The target is adenylate kinase from an unclassified member of Candidatus Saccharibacteria, and the sequence may cover only one domain of the protein. The binder, an antibody Fv, sits at a site made of helix, loop and strand.

Target: MDYQAKVASIKTWLGTGSINIFGKPFSGKDTQAKLINAVIDGNVIGGGDILRSQELPSRSREAILHGTLIPSDEYADIVLPFLSNEIFIGKPLVLSSVGRWKGEEITVCDALSQSGHQIKAVIHLSINNQDSIDRWQMRNQNNDRHNRHDDTLDILRIRLEEYRDKTEPVLDYYEQIGILIEIDGRKSREQVHDNILEALYRLSAQD

Starting design: VH: QVQLQESGAELVRPGASVKLSCKASGYDITSYFINWVKQRPGQGLEWIGNIKPKNGKTNYNQKFKDKATLTVDKSSNTAYIQLSSPTSEDSAVYYCTRRGPGDHYWGQGTTLTVSA VL: DIQLTQSPALMSASPGEKVTMTCSASSSISYVYWYQQKPRSSPKPWIYLTSQLYSGVPARFSGSGSGTSYSLTISSMEAEDAATYYCQQLSSLPPTFGGGTKLELK

Here is the predicted structure of the unmutated complex.
């Protein structure tokens, strides 16, 4: 199957729907979101984009400051209007870990459906904790070191624990409802991208 | 391609622990949850629980938490359900299943008979 | 636990008739999944995410619904459609099944 035929099949299947991408810190999920979006000509959205889009109620601001779950009613009132923006009409969405904490996943899926961007697949870029640590070390050796004050190994380990405790249950939900795609995130950037497209193509070709 | 091959029918006496198997082929078992489902004639389908082979995480239906133990042997690509202290209520067909994106595979079922 | 009630428990239809069966949830759920089962066979996955047909499922089948009320429809009954149909929710643990609708050829 040639590349253009795969892309055409994926775009027809996806329509105006959405794909959500998850992965541990340093899994490459943001890079892959951009690569997927370049193929499907949609919009890339991260959780930060949603939260920065409007002035938040004080309870939501406090939850964000303390790293705790935003109240479900307030989260719905933030997410649905953002996704319903006319700039997104008629195009698919590529979500970078939107609704990544246990308790957010149903609200996000409902908002996506109501805005016309029904979730069609969730991609998990799988790496283990040591892969994440190794990539963090590599980045610090090769890149801007004055960011090291806020980017310690201890902080990374906290984020990995949060992923295990708060994000893995969300992935379990997506597997349970039958839309989770497991991708080996340890491969090269190009191979990961190719594996994602192949998986999306297989799903698109079932109809 | 993808297959879930379950062990053959079992006949056991009440109280004698039994272990049923589900061998996966055509994919790496570690990738997805393996679910177990019970079906008694006239009583429909009941979800027993699941296990994530990668990390051993289990979820059990509360009804079965003291009855069933789910395990996986990654080296043999095989999932297991062990039923403790079987009674006639445990006589049923037991299915293993795996759900992926756009597909859902079922084993052929193992009939367990617990004779009084 | 979320209880699913299927109606009717038993129905029959002649070839060519439209068939509709329902699945009602005791509280709101996001999606319903449908299974077809014939005697002496394992359940076959039929519909996922409320309305999506698995590969190989005839186009005469459809699913719809939201909240607490869901349905499976056969636009034109065929003899091979005679089976028992189960609905399932996966919105909360434990996943639960309905009691089934047995569809017979009239």

Numbering is sequential along each chain, and residues without a heavy-chain or light-chain label belong to the target. All structures and binding outcomes here come from computation, not measurement.

At the start, heavy-chain Lys52 and Lys57 form salt bridges with Glu175 and Asp172. Heavy-chain Pro101 lies against Ile179, Leu180 and Ile181, while light-chain Tyr31, Tyr33 and Leu90 gather around Ile177. Each mutant is made from, and compared with, the running best, initially this design.

Problem: What happens when light-chain Ser91 goes to Thr and Leu93 to Phe?

Solution: Predicted binding is about the same. Threonine's extra methyl group firms up a faint contact with Ile106, while the phenylalanine loses leucine's light touch on Gln176. Neither mutation is kept.

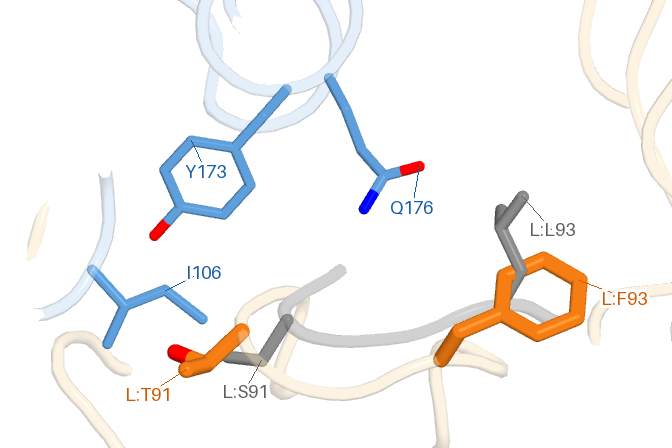
Light-chain Ser91 to Thr and Leu93 to Phe with Ile106, Tyr173 and Gln176; in close-ups, old side chains are gray, new ones orange and target residues blue. Each close-up shows one of several predicted models, with close polar atoms joined by dashes; a bond that most other predictions lack is treated as absent in the text.

Problem: Consider heavy-chain Arg99 to Leu and Asp103 to Glu, with light-chain Leu93 to Phe. What follows?

Solution: Predicted affinity decreases. Leucine keeps arginine's contacts with Ile177 and Gly178 but cannot hydrogen-bond to the Gln176 backbone. The new glutamate only grazes Gln206, and the phenylalanine Gln176. No single mutation can be blamed.

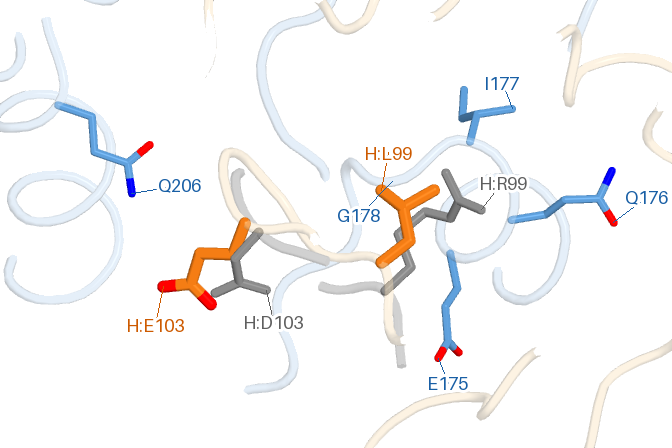
Heavy-chain Arg99 to Leu and Asp103 to Glu, with Gln176, Ile177, Gly178 and Gln206.

Problem: Suppose heavy-chain Arg99 to Leu comes with light-chain Ile29 to Val and Thr50 to Ile. How does this mutant fare?

Solution: It is a better predicted binder, and all three mutations enter the running best. Leucine again gives up the backbone hydrogen bond while staying against Ile177 and Gly178. The light-chain valine and isoleucine merely brush Asp110 and Gln118.

Around Gln176, heavy-chain Asn50 and Asn59 gain hydrogen bonds and heavy-chain Phe33 gains contact, while light-chain Leu90 loses its backbone bond. This rearrangement may explain the gain, but the credit belongs to the combination.

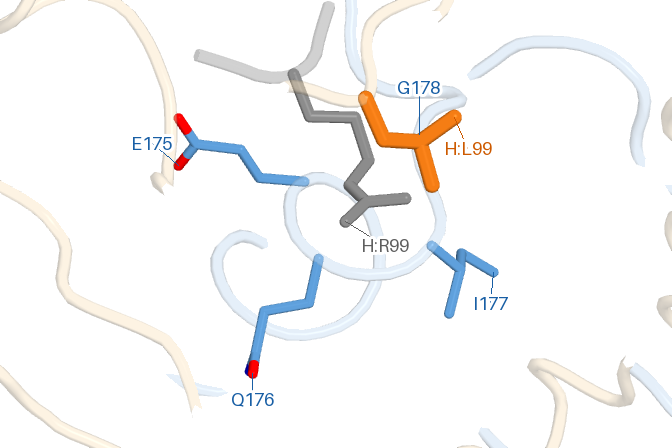
Heavy-chain Arg99 to Leu, with Glu175, Gln176, Ile177 and Gly178.

Problem: What is the effect of heavy-chain Lys52 to Val with light-chain Ser30 to Tyr?

Solution: The modelled interaction gets much weaker. The lysine has been pairing with both Asp172 and Glu175, and short, uncharged valine reaches neither. The tyrosine adds contacts with Cys109 and Asp110 and a hydrogen bond to Tyr173. Lost charge pairing is a likely cause, though the bulky ring may also contribute.

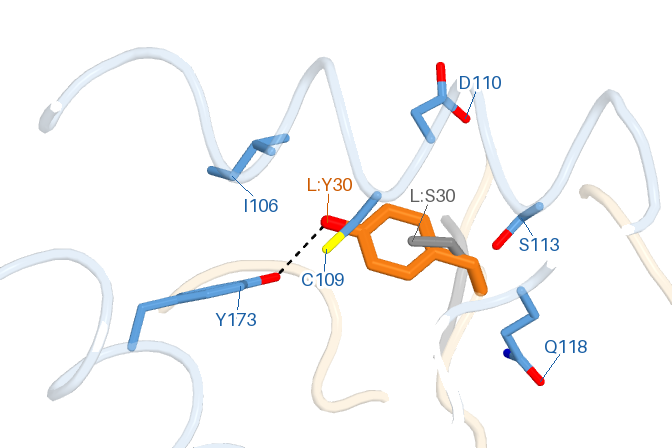
Light-chain Ser30 to Tyr, with Cys109, Asp110, Gln118 and Tyr173.

Problem: How do light-chain Tyr31 to Trp, Leu53 to Pro and Leu90 to Met change things?

Solution: This mutant is a far poorer predicted binder. Tryptophan trades tyrosine's hydrogen bond to the Ile119 backbone for one to Tyr173. Methionine stays against Ile177, and proline loses a faint contact with Gln206. Heavy-chain Phe33 and Asn59 both let go of Gln176, suggesting a disturbance across the interface.

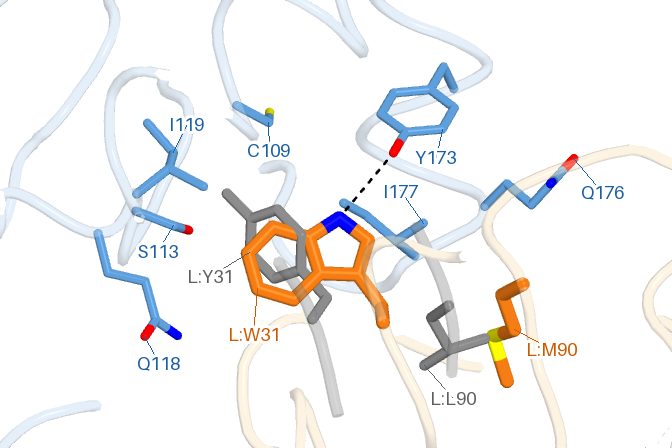
Light-chain Tyr31 to Trp and Leu90 to Met, with Ile119, Tyr173, Gln176 and Ile177.

Problem: What comes of heavy-chain Phe33 to Leu, Asn59 to Gln and Gly100 to Leu?

Solution: Predicted affinity hardly moves. Leucine at 33 covers Glu175 and Gln176 as phenylalanine does, so an aromatic ring seems optional. Leucine at 100 only skims Gly178. The hydrogen bonds from heavy-chain positions 50 and 59 to Gln176 disappear without an evident net cost.

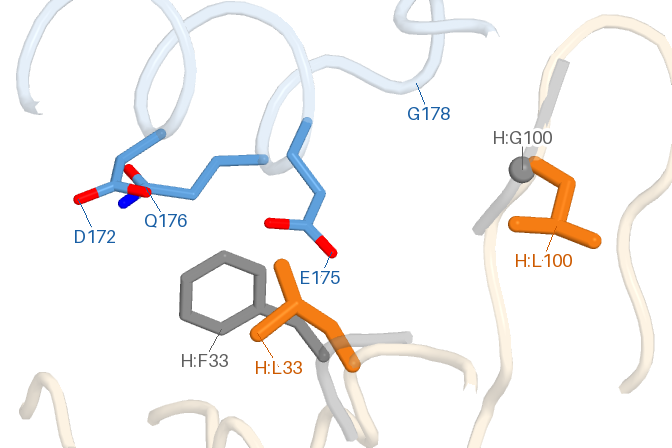
Heavy-chain Phe33 to Leu and Gly100 to Leu, with Glu175, Gln176 and Gly178.

Problem: What if light-chain Tyr31 to Trp is paired with Leu90 to Ile?

Solution: Predicted binding is much weaker. Isoleucine keeps the Ile177 contact, and tryptophan again bonds to Tyr173, while heavy-chain Phe33, Asn50 and Asn59 lose hold of Gln176. Both tryptophan mutants fare badly, so its large ring may fit poorly here, although both also alter light-chain position 90.

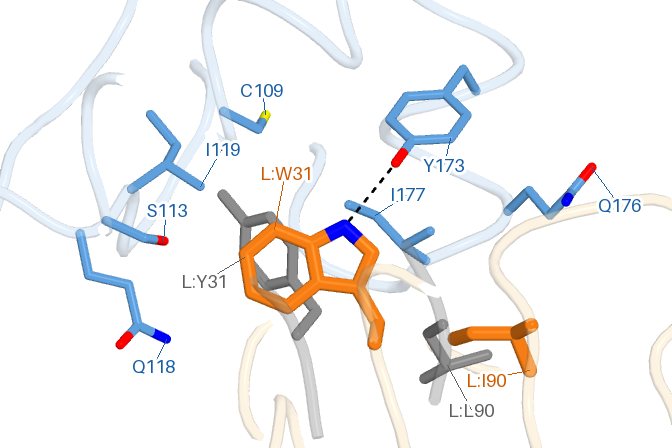
Light-chain Tyr31 to Trp and Leu90 to Ile, with Cys109, Ile119, Tyr173 and Ile177.

Problem: Do light-chain Leu53 to Thr and Ser55 to Gln make a difference?

Solution: The modelled interaction is essentially unchanged. Old and new side chains alike only brush Gln206, with the threonine also nearing Asp207. Such marginal contacts probably count for little.

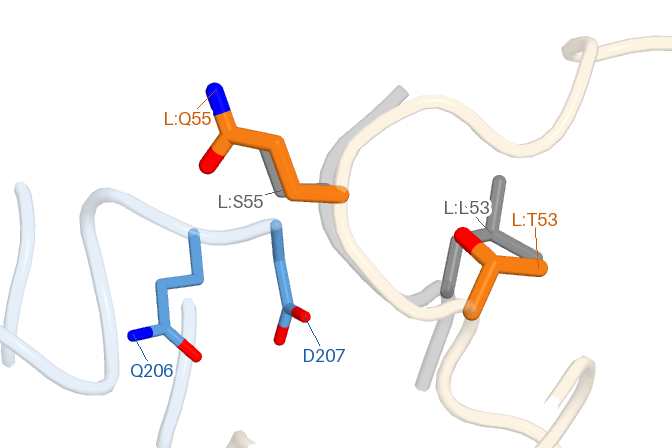
Light-chain Leu53 to Thr and Ser55 to Gln, with Gln206 and Asp207.

Problem: Take heavy-chain Gly102 to Asp, with light-chain Tyr31 to Ile and Ser55 to Thr. What is the result?

Solution: Predicted binding stays level, and the running best stands. Isoleucine retains only the Ile177 contact, giving up tyrosine's reach to Cys109, Gln118, Ile179 and the Ile119 backbone. The threonine hydrogen-bonds to the Gln206 backbone, and the aspartate makes only glancing contacts. Tyrosine's wider network appears replaceable.

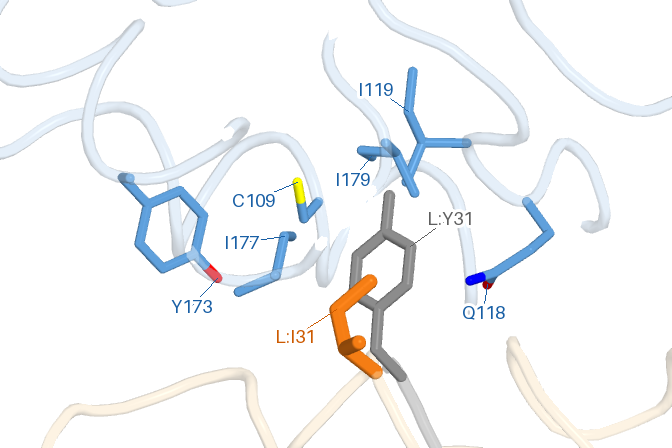
Light-chain Tyr31 to Ile, with Cys109, Gln118, Ile119, Ile177 and Ile179.

Problem: Where do light-chain Tyr31 to Gln, Tyr48 to Thr and Leu93 to Arg lead?

Solution: Predicted affinity decreases sharply. Polar glutamine makes little contact even with Ile177, and heavy-chain Leu99 loses that residue too. Framework position 48 drops its faint contacts with Trp13, Leu203 and Gln206, while the arginine just grazes Gln176. Poorer nonpolar cover of Ile177 is one plausible cause.

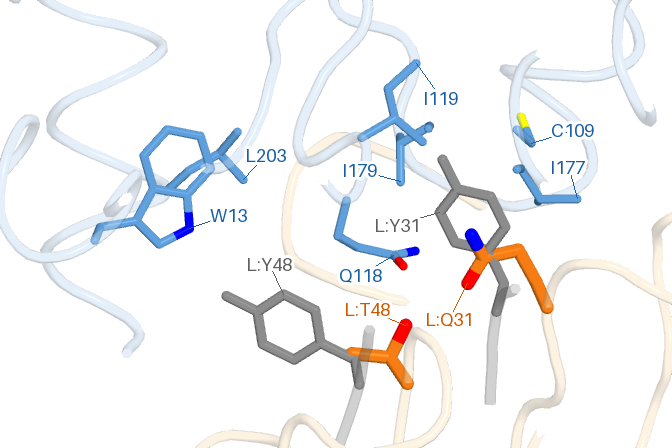
Light-chain Tyr31 to Gln and Tyr48 to Thr, with Trp13, Gln118, Ile177 and Leu203.

Problem: How does the design respond to heavy-chain Phe33 to Asn, Lys57 to Asn and Gly100 to Ser?

Solution: Predicted binding is far weaker. Asparagine at 57 loses the salt bridge to Asp172, and asparagine at 33 keeps Glu175 but not Gln176. The serine remains marginal beside Gly178. This again suggests that the acidic patch favors lysine, though losing nonpolar bulk at 33 may also matter.

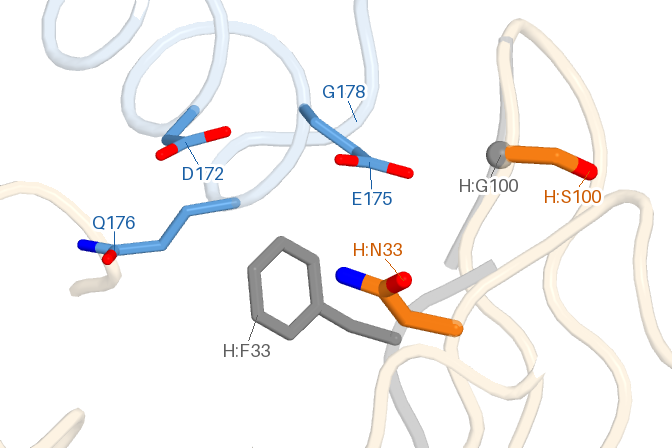
Heavy-chain Phe33 to Asn and Gly100 to Ser, with Asp172, Glu175, Gln176 and Gly178.

Problem: What happens when light-chain Tyr31 to Ile joins Ser91 to Thr?

Solution: The modelled interaction gets stronger, and both mutations pass into the running best. Isoleucine again trades tyrosine's broad contacts for Ile177 alone, and light-chain Ser30 settles against Asp110. Threonine adds Ile106 while preserving the backbone hydrogen bond to Tyr173. These compact, branched side chains may suit the two target isoleucines. Each has appeared in a neutral mutant, so neither earns sole credit.

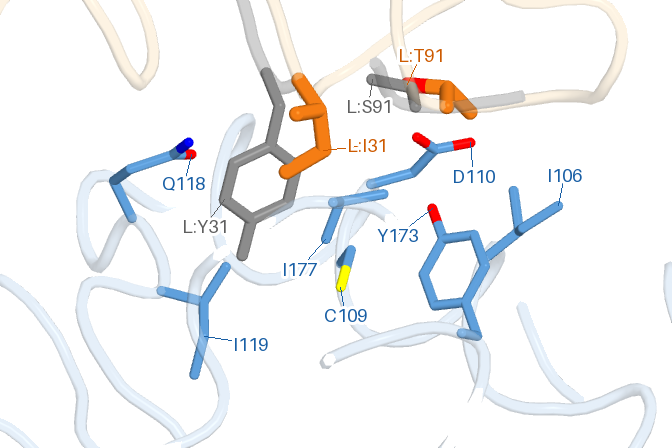
Light-chain Tyr31 to Ile and Ser91 to Thr, with Ile106, Asp110, Tyr173 and Ile177.

Problem: What do light-chain Ser30 to Thr and Gln52 to Tyr do?

Solution: The mutant is a poorer predicted binder. Threonine gains contact with Ser113 but loses serine's hydrogen bond to Asp110. Tyrosine lies against Lys120 and hydrogen-bonds to it, while light-chain Leu49 loses its own Lys120 contact. Either exchange could be unfavorable.

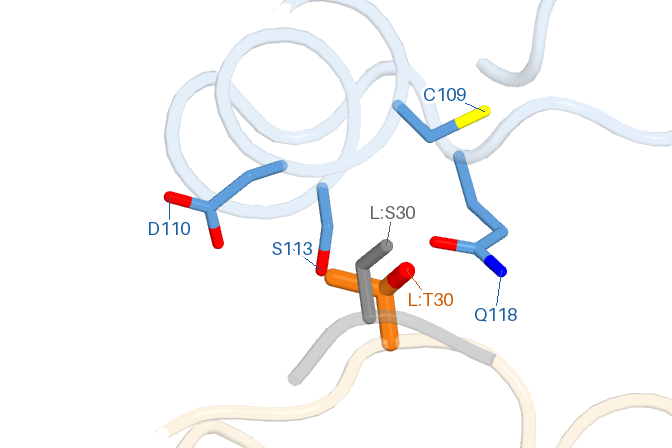
Light-chain Ser30 to Thr, with Asp110, Ser113 and Gln118.

Problem: How does heavy-chain Ser31 to Thr with light-chain Leu90 to Asp turn out?

Solution: Predicted affinity decreases. The threonine skims Glu175 as serine does, and aspartate still meets Ile177, so the contacts alone do not explain it. Placing a charge against nonpolar Ile177 is probably costly.

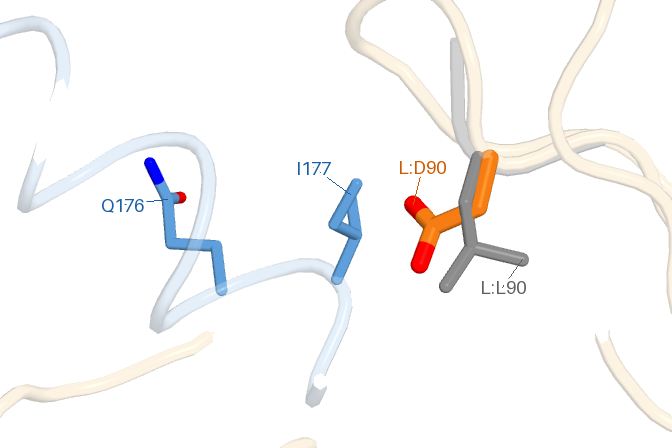
Light-chain Leu90 to Asp, with Gln176 and Ile177.

Problem: What follows from heavy-chain Phe33 to Tyr, with light-chain Leu49 to Val and Leu90 to Met?

Solution: Predicted binding is about the same, so none is kept. Tyrosine retains Glu175 and Gln176 and adds a hydrogen bond to Asp172. The shorter valine exchanges Lys120 and Ile179 for Gln118, while methionine preserves nonpolar contact with Ile177. Gains and losses may cancel.

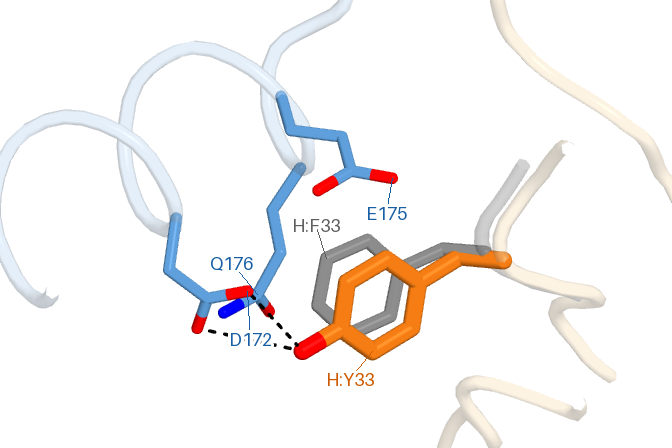
Heavy-chain Phe33 to Tyr, with Asp172, Glu175 and Gln176.

The overall best carries heavy-chain Arg99 to Leu and light-chain Ile29 to Val, Tyr31 to Ile, Thr50 to Ile and Ser91 to Thr. It is a far better predicted binder than the start, with a confidently modelled interface.

Final design: VH: QVQLQESGAELVRPGASVKLSCKASGYDITSYFINWVKQRPGQGLEWIGNIKPKNGKTNYNQKFKDKATLTVDKSSNTAYIQLSSPTSEDSAVYYCTRLGPGDHYWGQGTTLTVSA VL: DIQLTQSPALMSASPGEKVTMTCSASSSVSIVYWYQQKPRSSPKPWIYLISQLYSGVPARFSGSGSGTSYSLTISSMEAEDAATYYCQQLTSLPPTFGGGTKLELK

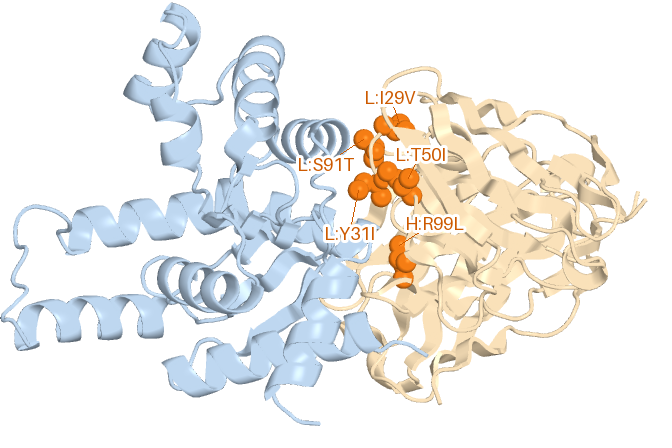
The final complex, with the target pale blue, the binder pale orange and side chains that differ from the start as orange spheres.

Against this target, the predictions favor positive charge facing Asp172 and Glu175, supplied by heavy-chain Lys52 and Lys57. They favor nonpolar side chains around Ile177, from heavy-chain Leu99 and light-chain Ile31 and Leu90, with heavy-chain Pro101 and light-chain Leu49 covering Ile179. Gln176 takes hydrogen bonds from heavy-chain Asn50 and Asn59, beside a sizeable residue at heavy-chain 33, where Phe, Leu and Tyr all appear acceptable. Small hydroxyl-bearing residues suit light-chain positions 30 and 91, with serine at Asp110 and threonine at Ile106.

With the caution that mutations always come in groups, the predictions disfavor removing either lysine, enlarging light-chain Ser30, placing Trp or Gln at light-chain 31, and putting a charge at light-chain 90. Extra contacts alone do not reliably strengthen predicted binding.